Interviewer: The target is a DNA-binding helix-turn-helix protein from Leptospira: MKTQTPGQRIKFIRTEGLGRKLNQEEFATSIFLSQSQLSKLENDETEVSEQTAFVIEVVHGYKMDWVLKGKGSKHPLKEEIKEDLVNKFEALDRLFRKMEYYPKSKKSFDSYFKLSDKKREAVDLIIHCLLGE

The starting minibinder has 63 residues: SEMRRQQREIIRRLFRVQVRYGVRLTLEDRQHLAKLFLRGDMDKARRYADRLVEEAKEEAARQ

Modelled complex:
Amino acid sequence: MKTQTPGQRIKFIRTEGLGRKLNQEEFATSIFLSQSQLSKLENDETEVSEQTAFVIEVVHGYKMDWVLKGKGSKHPLKEEIKEDLVNKFEALDRLFRKMEYYPKSKKSFDSYFKLSDKKREAVDLIIHCLLGE
Amino acid sequence: SEMRRQQREIIRRLFRVQVRYGVRLTLEDRQHLAKLFLRGDMDKARRYADRLVEEAKEEAARQ
Repeated sequence: MKTQTPGQRIKFIRTEGLGRKLNQEEFATSIFLSQSQLSKLENDETEVSEQTAFVIEVVHGYKMDWVLKGKGSKHPLKEEIKEDLVNKFEALDRLFRKMEYYPKSKKSFDSYFKLSDKKREAVDLIIHCLLGE
Repeated sequence: SEMRRQQREIIRRLFRVQVRYGVRLTLEDRQHLAKLFLRGDMDKARRYADRLVEEAKEEAARQ
């Protein structure tokens, strides 16, 4: 839908997938591309190489096969052996990757757990209203 | 390719280390590793990964 092509999936990662919207120059630098190269990829003007998709996986944690083909999980494969701890760590790892590009969220996260139960419920309501509309 | 497979094994190893020791690679760590992979310098990539493993153990031991 919004991510029907590899370029659209890369644009999704840049604009929605990392905790804040990054401009093209900033995101391109993180994966060793020029802004012009990234712009062409996002607009489907050039093909996304396996090498580029792999760098995105290493740096930003989005699976190469999802970037290239749109199939499977967006996030790194789980270990072959299923573990409750591994699953929990993977969820936390995705959150921390987002915090790397939006570090103010860590302070907000810490502050949230210092609130009383009543105040946390009020914050939850505000968040749901802002998202659910 | 065989090089990509070796690179994925390094990534899987580092993921297991992060889970085992409760630590995380930084963005800068991941970017440096990716640069080594782009260069195809697998000797340096393995040595860097070994360093990251040792740093993770040291960080966990300070707990």

Where do they meet?

Designer: Two binder helices cover a hydrophobic patch formed by the target's F32, F54, V55, V58 and V59, with further contacts around its F89 and E100. Every structure and binding verdict here comes from computation rather than experiment. Each step is compared with the reference, the best design so far.

Interviewer: Explain what V19I and R30Y do to binding. The binder's V19, in helix 1, touches target L85 and F89. Its R30, in helix 2, hydrogen-bonds to the target's V59 backbone, pairs with E100 and lies against R97.

Designer: They severely impair predicted binding, so the reference stays. No reliable pose emerges. Losing the arginine's polar contacts may matter, but neither swap is isolated.

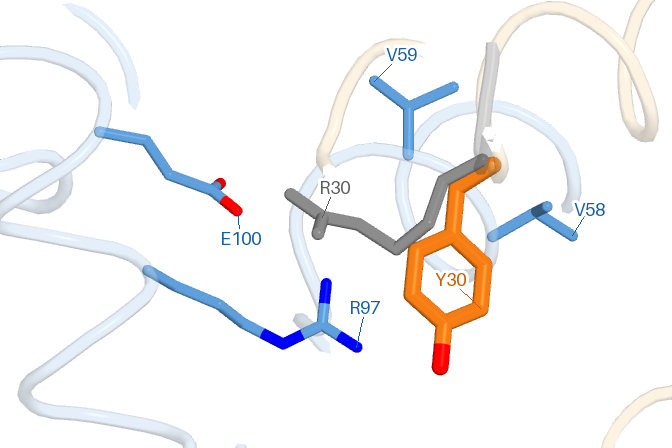
R30Y overlaid on the earlier pose, with the old side chain gray, the new one orange, and target V58, V59, R97 and E100 blue. Here and below, any dashes link polar atoms that lie close in one sampled model; the text follows the consensus of the predictions, so the two can differ.

Interviewer: With Q7M and I11V, does the binder hold on differently? Both original helix 1 residues touch target F54, and I11 also reaches V58.

Designer: Not really. The predicted hold is similar, and neither swap is kept. M7 still meets target F54, while the shorter V11 only grazes V58. A new contact between binder L33 and target V58 may compensate.

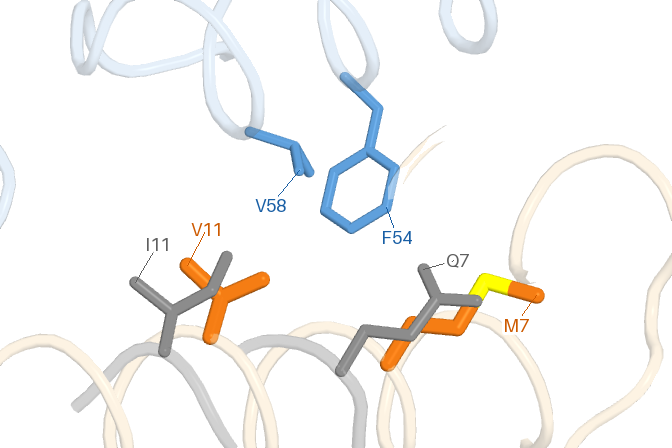
I11V and Q7M with target F54 and V58.

Interviewer: In helix 2, F37 rests on target F54 and V58. Is F37Y likely to be harmful?

Designer: No, it is predicted to help, and it becomes the reference. Y37 contacts target Q51, F54 and V55. The pose shifts, bringing binder R4 to target D65 and binder Q7 to target M64. Tyrosine's hydroxyl probably suits the patch's polar edge while the ring preserves hydrophobic packing.

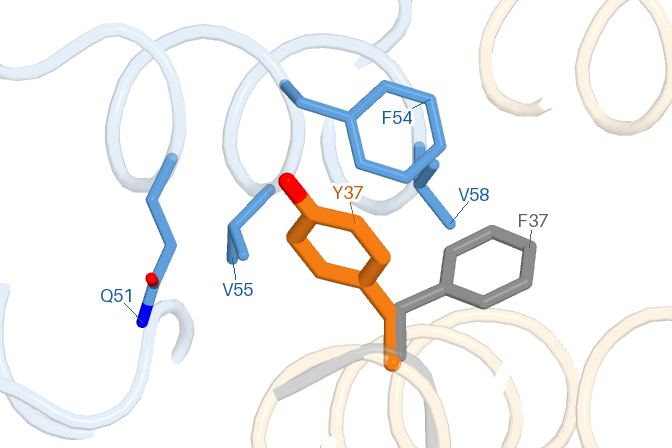
F37Y with target Q51, F54, V55 and V58.

Interviewer: Is binding better after A34L and Y37F? In helix 2, A34 touches target V55, and Y37 has the contacts you describe.

Designer: No, it is predicted to be far worse, and both are dropped. L34 reaches target F32, F54, V55 and V58, F37 returns to F54 and V58, and the pose moves. Leucine's bulk may disturb a close fit, though undoing the tyrosine could also contribute.

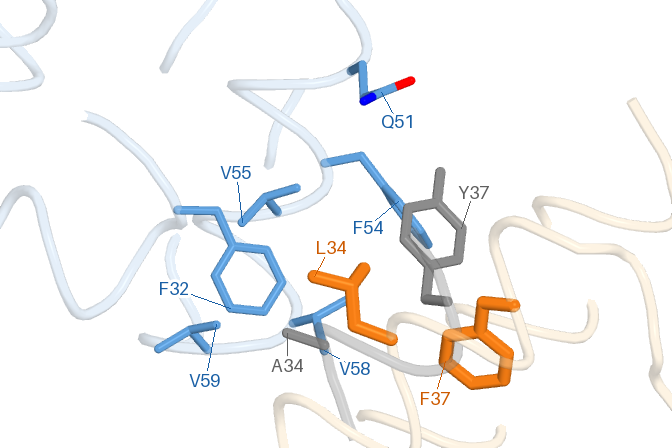
A34L and Y37F with target F32, Q51, F54, V55, V58 and V59.

Interviewer: Binder R30 now lies against target V58 and V59. What does R30V do?

Designer: It greatly weakens modelled binding and is discarded. The binder has no dependable placement. Valine is short and favors helices less than arginine, so it may sacrifice both reach and local structure.

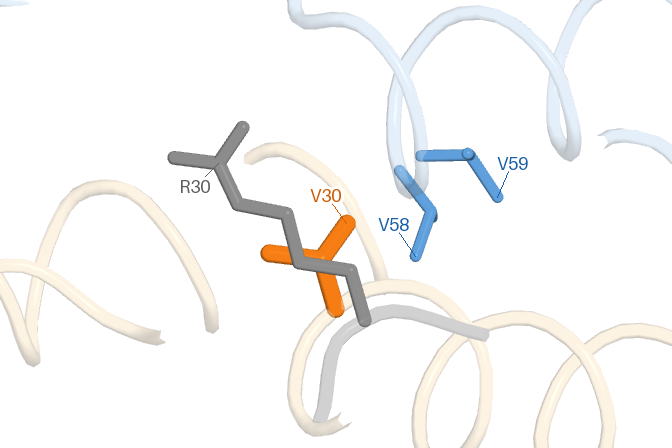
R30V overlaid on the earlier pose, with target V58 and V59.

Interviewer: Do R4H and Q31D change the hold? In helix 1, R4 forms salt bridges with target E50 and D65, near K69. In helix 2, Q31 hydrogen-bonds to the target's S30 backbone and touches F32 and V59.

Designer: Yes, the binder loses much of its predicted hold, so the reference stands. Again the pose is uncertain. Aspartate cannot donate glutamine's hydrogen bond, and histidine is mostly uncharged, so either swap could be responsible.

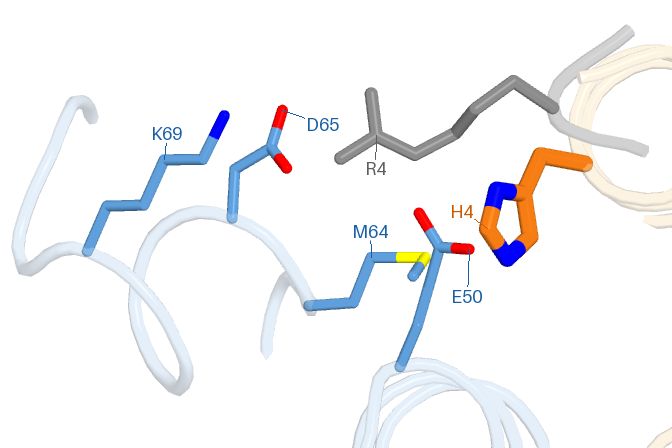
R4H overlaid on the earlier pose, with target E50, M64, D65 and K69.

Interviewer: Are L14A and K35F likely to hurt? L14, in helix 1, touches target V58, and K35, in helix 2, touches target F32.

Designer: No, the pair is predicted to be beneficial, and both carry forward. A14 has no lasting contact, while F35 stays on target F32. The pose shifts, with binder R4 losing its salt bridges and R8 engaging target E50, F54 and M64. The smaller alanine may let helix 1 settle differently, but this step cannot separate the swaps.

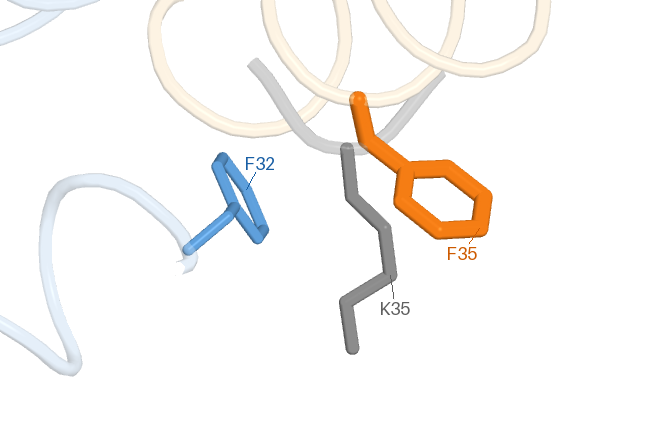
K35F with target F32.

Interviewer: R20, in helix 1, has no consistent target contact. Is binding better after R20A?

Designer: It is essentially unchanged in the prediction, so R20 stays. Alanine makes no lasting contact either, suggesting that this position contributes little.

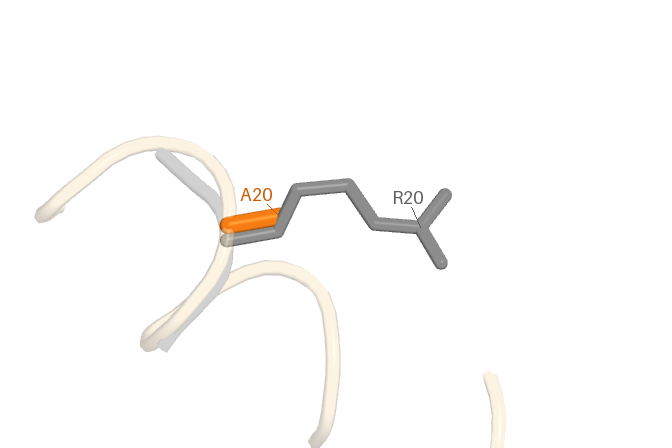
R20A with the old binder overlaid on the new pose and no target residue close enough to draw.

Interviewer: Explain the effect of I11M and Q18N in helix 1. I11 touches target F54, while Q18 has no regular partner.

Designer: They impair predicted binding and are left behind. M11 still touches target F54, N18 remains unengaged, and the pose shifts. The contacts don't explain the loss.

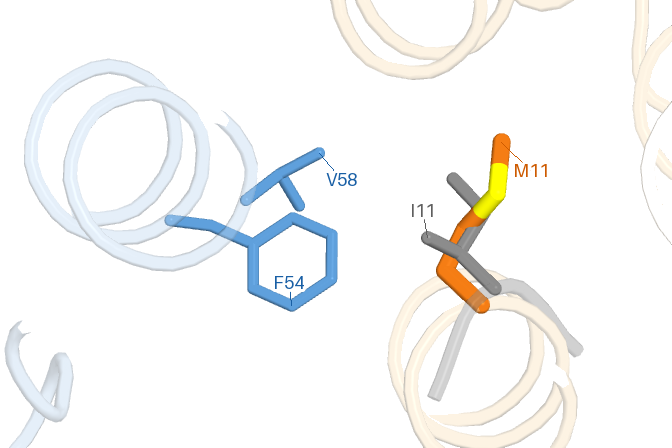
I11M with target F54 and V58.

Interviewer: Binder R4 now touches target Q51, and F35 touches target F32. Does the hold differ with R4L and F35E?

Designer: Not really, according to the prediction, and the reference remains. L4 loses contact, while E35 still lies against target F32. Apparently that contact doesn't require an aromatic partner.

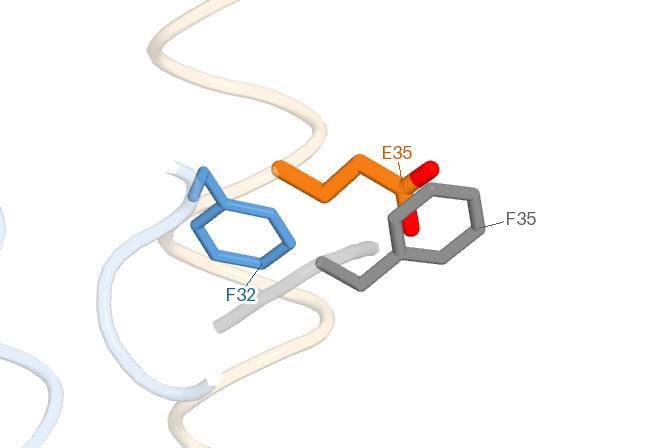
F35E with target F32.

Interviewer: L33, in helix 2, only brushes target V58. Is L33I likely to be harmful?

Designer: Yes, it is predicted to weaken binding, so leucine stays. I33 actually makes fuller contact with target V58. Its branching near the backbone may suit the helix less well, but the contacts alone offer no explanation.

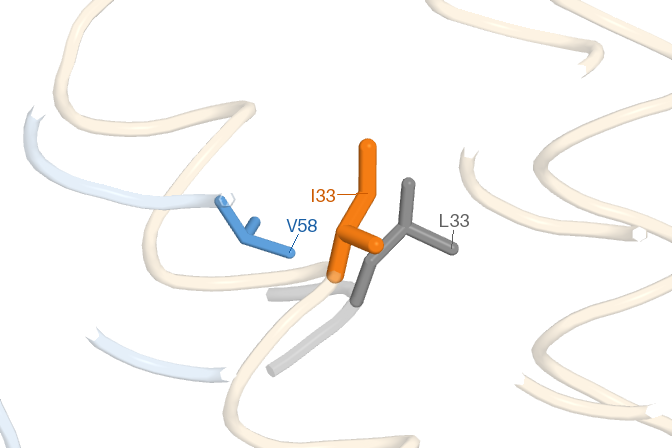
L33I with target V58.

Interviewer: Is binding better after R4D and R12A? In helix 1, R4 touches target Q51, while R12 lies on target F54 and forms a salt bridge with E57.

Designer: No, computed binding is worse, and neither is kept. D4 sits near the similarly negative target E50, and A12 loses both of the arginine's contacts. Repulsion and the missing salt bridge are both plausible causes.

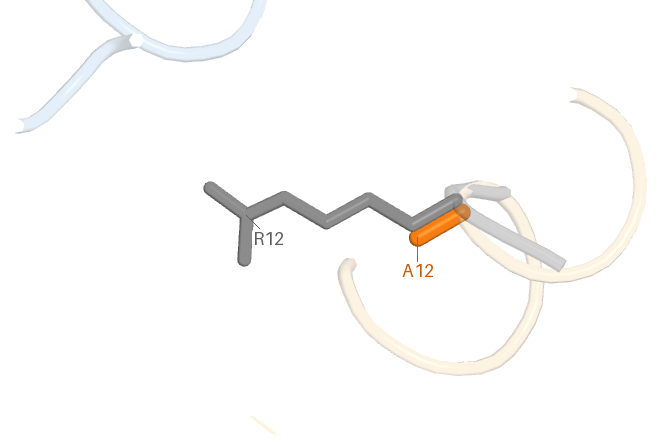
R12A with the old binder overlaid on the new pose and no target residue close enough to draw.

Interviewer: What does R30M do? The binder's arginine lies along target V58 and V59 and hydrogen-bonds to the V59 backbone.

Designer: It sharply impairs predicted binding and is rejected. There is no convincing pose. Methionine is long and comfortable in helices, so those properties seem insufficient. Like valine and tyrosine, it lacks arginine's charged, hydrogen-bonding tip, which is probably what matters.

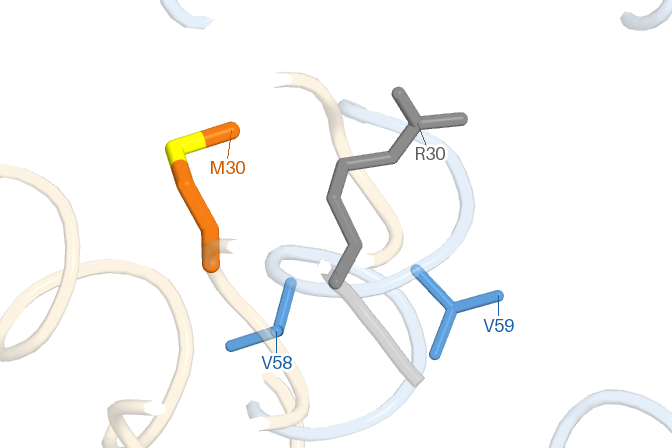
R30M overlaid on the earlier pose, with target V58 and V59.

Interviewer: Does the binder hold on differently with I11P and L27E? Its I11 touches target F54, and L27, in helix 2, skims target V59.

Designer: Yes, its modelled hold is far weaker, so both are dropped. P11 touches target F54 and V58, E27 grazes target S30, and binder R8 loses its salt bridge to target E50. Proline may distort helix 1, though L27E could share the blame.

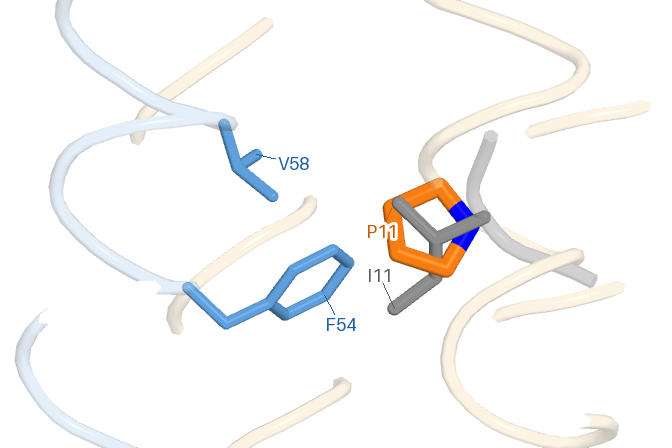
I11P with target F54 and V58.

Interviewer: Are R20K and R24P likely to do harm? Neither R20 nor R24, in the binder's loop, has a persistent target contact now.

Designer: No, they are predicted to be neutral, and the reference is unchanged. Neither replacement engages the target. A loop probably accommodates proline more easily than a helix does.

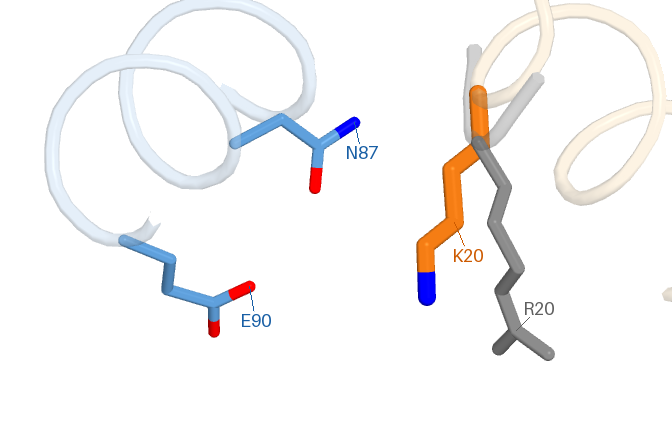
R20K with target N87 and E90.

Interviewer: Is binding better after R4I and F35Y, replacing the binder residues on target Q51 and F32, respectively?

Designer: It is computed to be about the same, so neither is adopted. I4 has no stable contact, and Y35 stays on target F32. Both positions seem fairly tolerant in this pose.

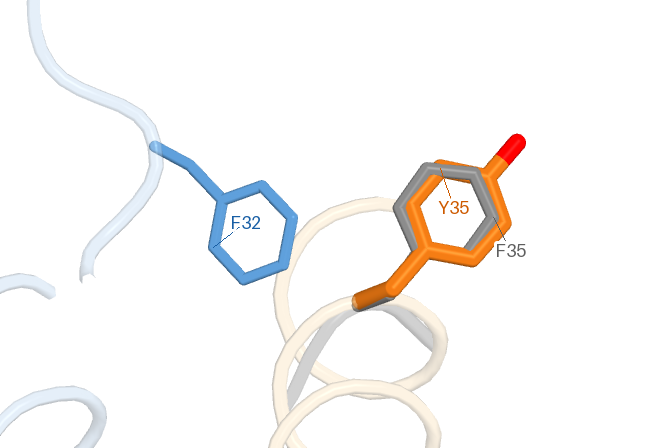
F35Y with target F32.

Interviewer: Explain what F15L and F35K do. F15, in helix 1, rests on target V58, and F35 on target F32.

Designer: They enhance predicted binding and become the reference. L15 and K35 keep those partners, while binder I11 gains target V58 and binder Q31 gains target F32. Leucine may fit more comfortably, but the credit belongs to the pair.

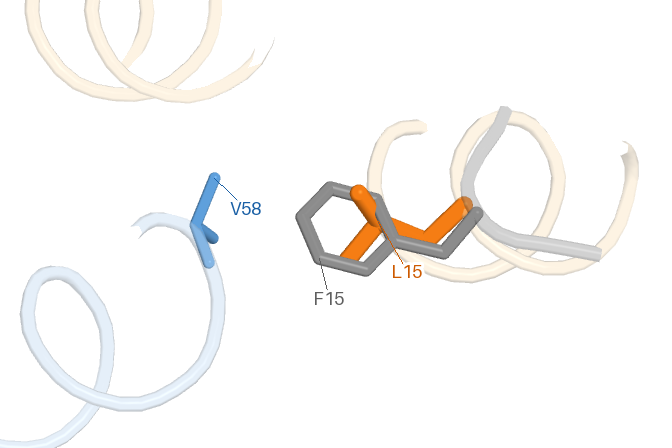
F15L with target V58, the old binder overlaid on the new pose.

Interviewer: Which design is best overall?

Designer: This one, carrying L14A, F15L and F37Y, with lysine restored at 35. It is predicted to bind far better than the start, and its interface is modelled with confidence: SEMRRQQREIIRRALRVQVRYGVRLTLEDRQHLAKLYLRGDMDKARRYADRLVEEAKEEAARQ

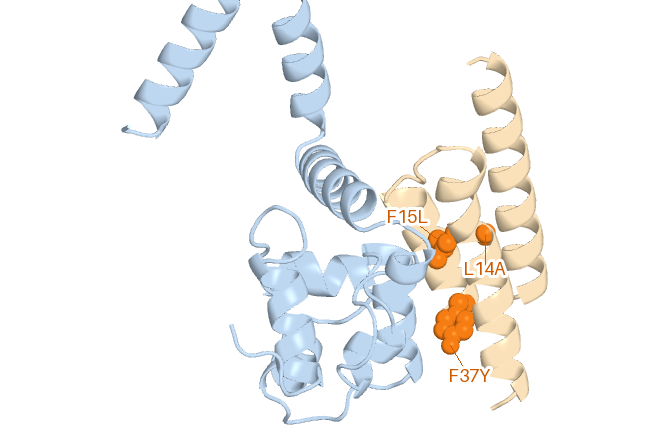
The final complex, with the target pale blue, the binder pale orange and side chains that differ from the start as orange spheres.

Interviewer: So what does this target want from a binder?

Designer: The predictions favor a hydrophobic center with polar anchors around it. The binder's I11, L15, small A34 and L38 cover the target's F32, F54, V55 and V58, with tyrosine preferred to phenylalanine at 37, beside target Q51. Binder R8 and R12 lie on target F54 while pairing with E50 and E57, and binder Q31 hydrogen-bonds to the target's S30 backbone. The clearest preference is for arginine at 30, against target V58 and V59.

Binder positions 20, 24 and 35 appear permissive. The predictions argue against replacing R30 or putting isoleucine at 33. Less certainly, because these swaps come in pairs, they disfavor proline at 11, bulk at 34, aspartate at 4 or 31, and removing R12.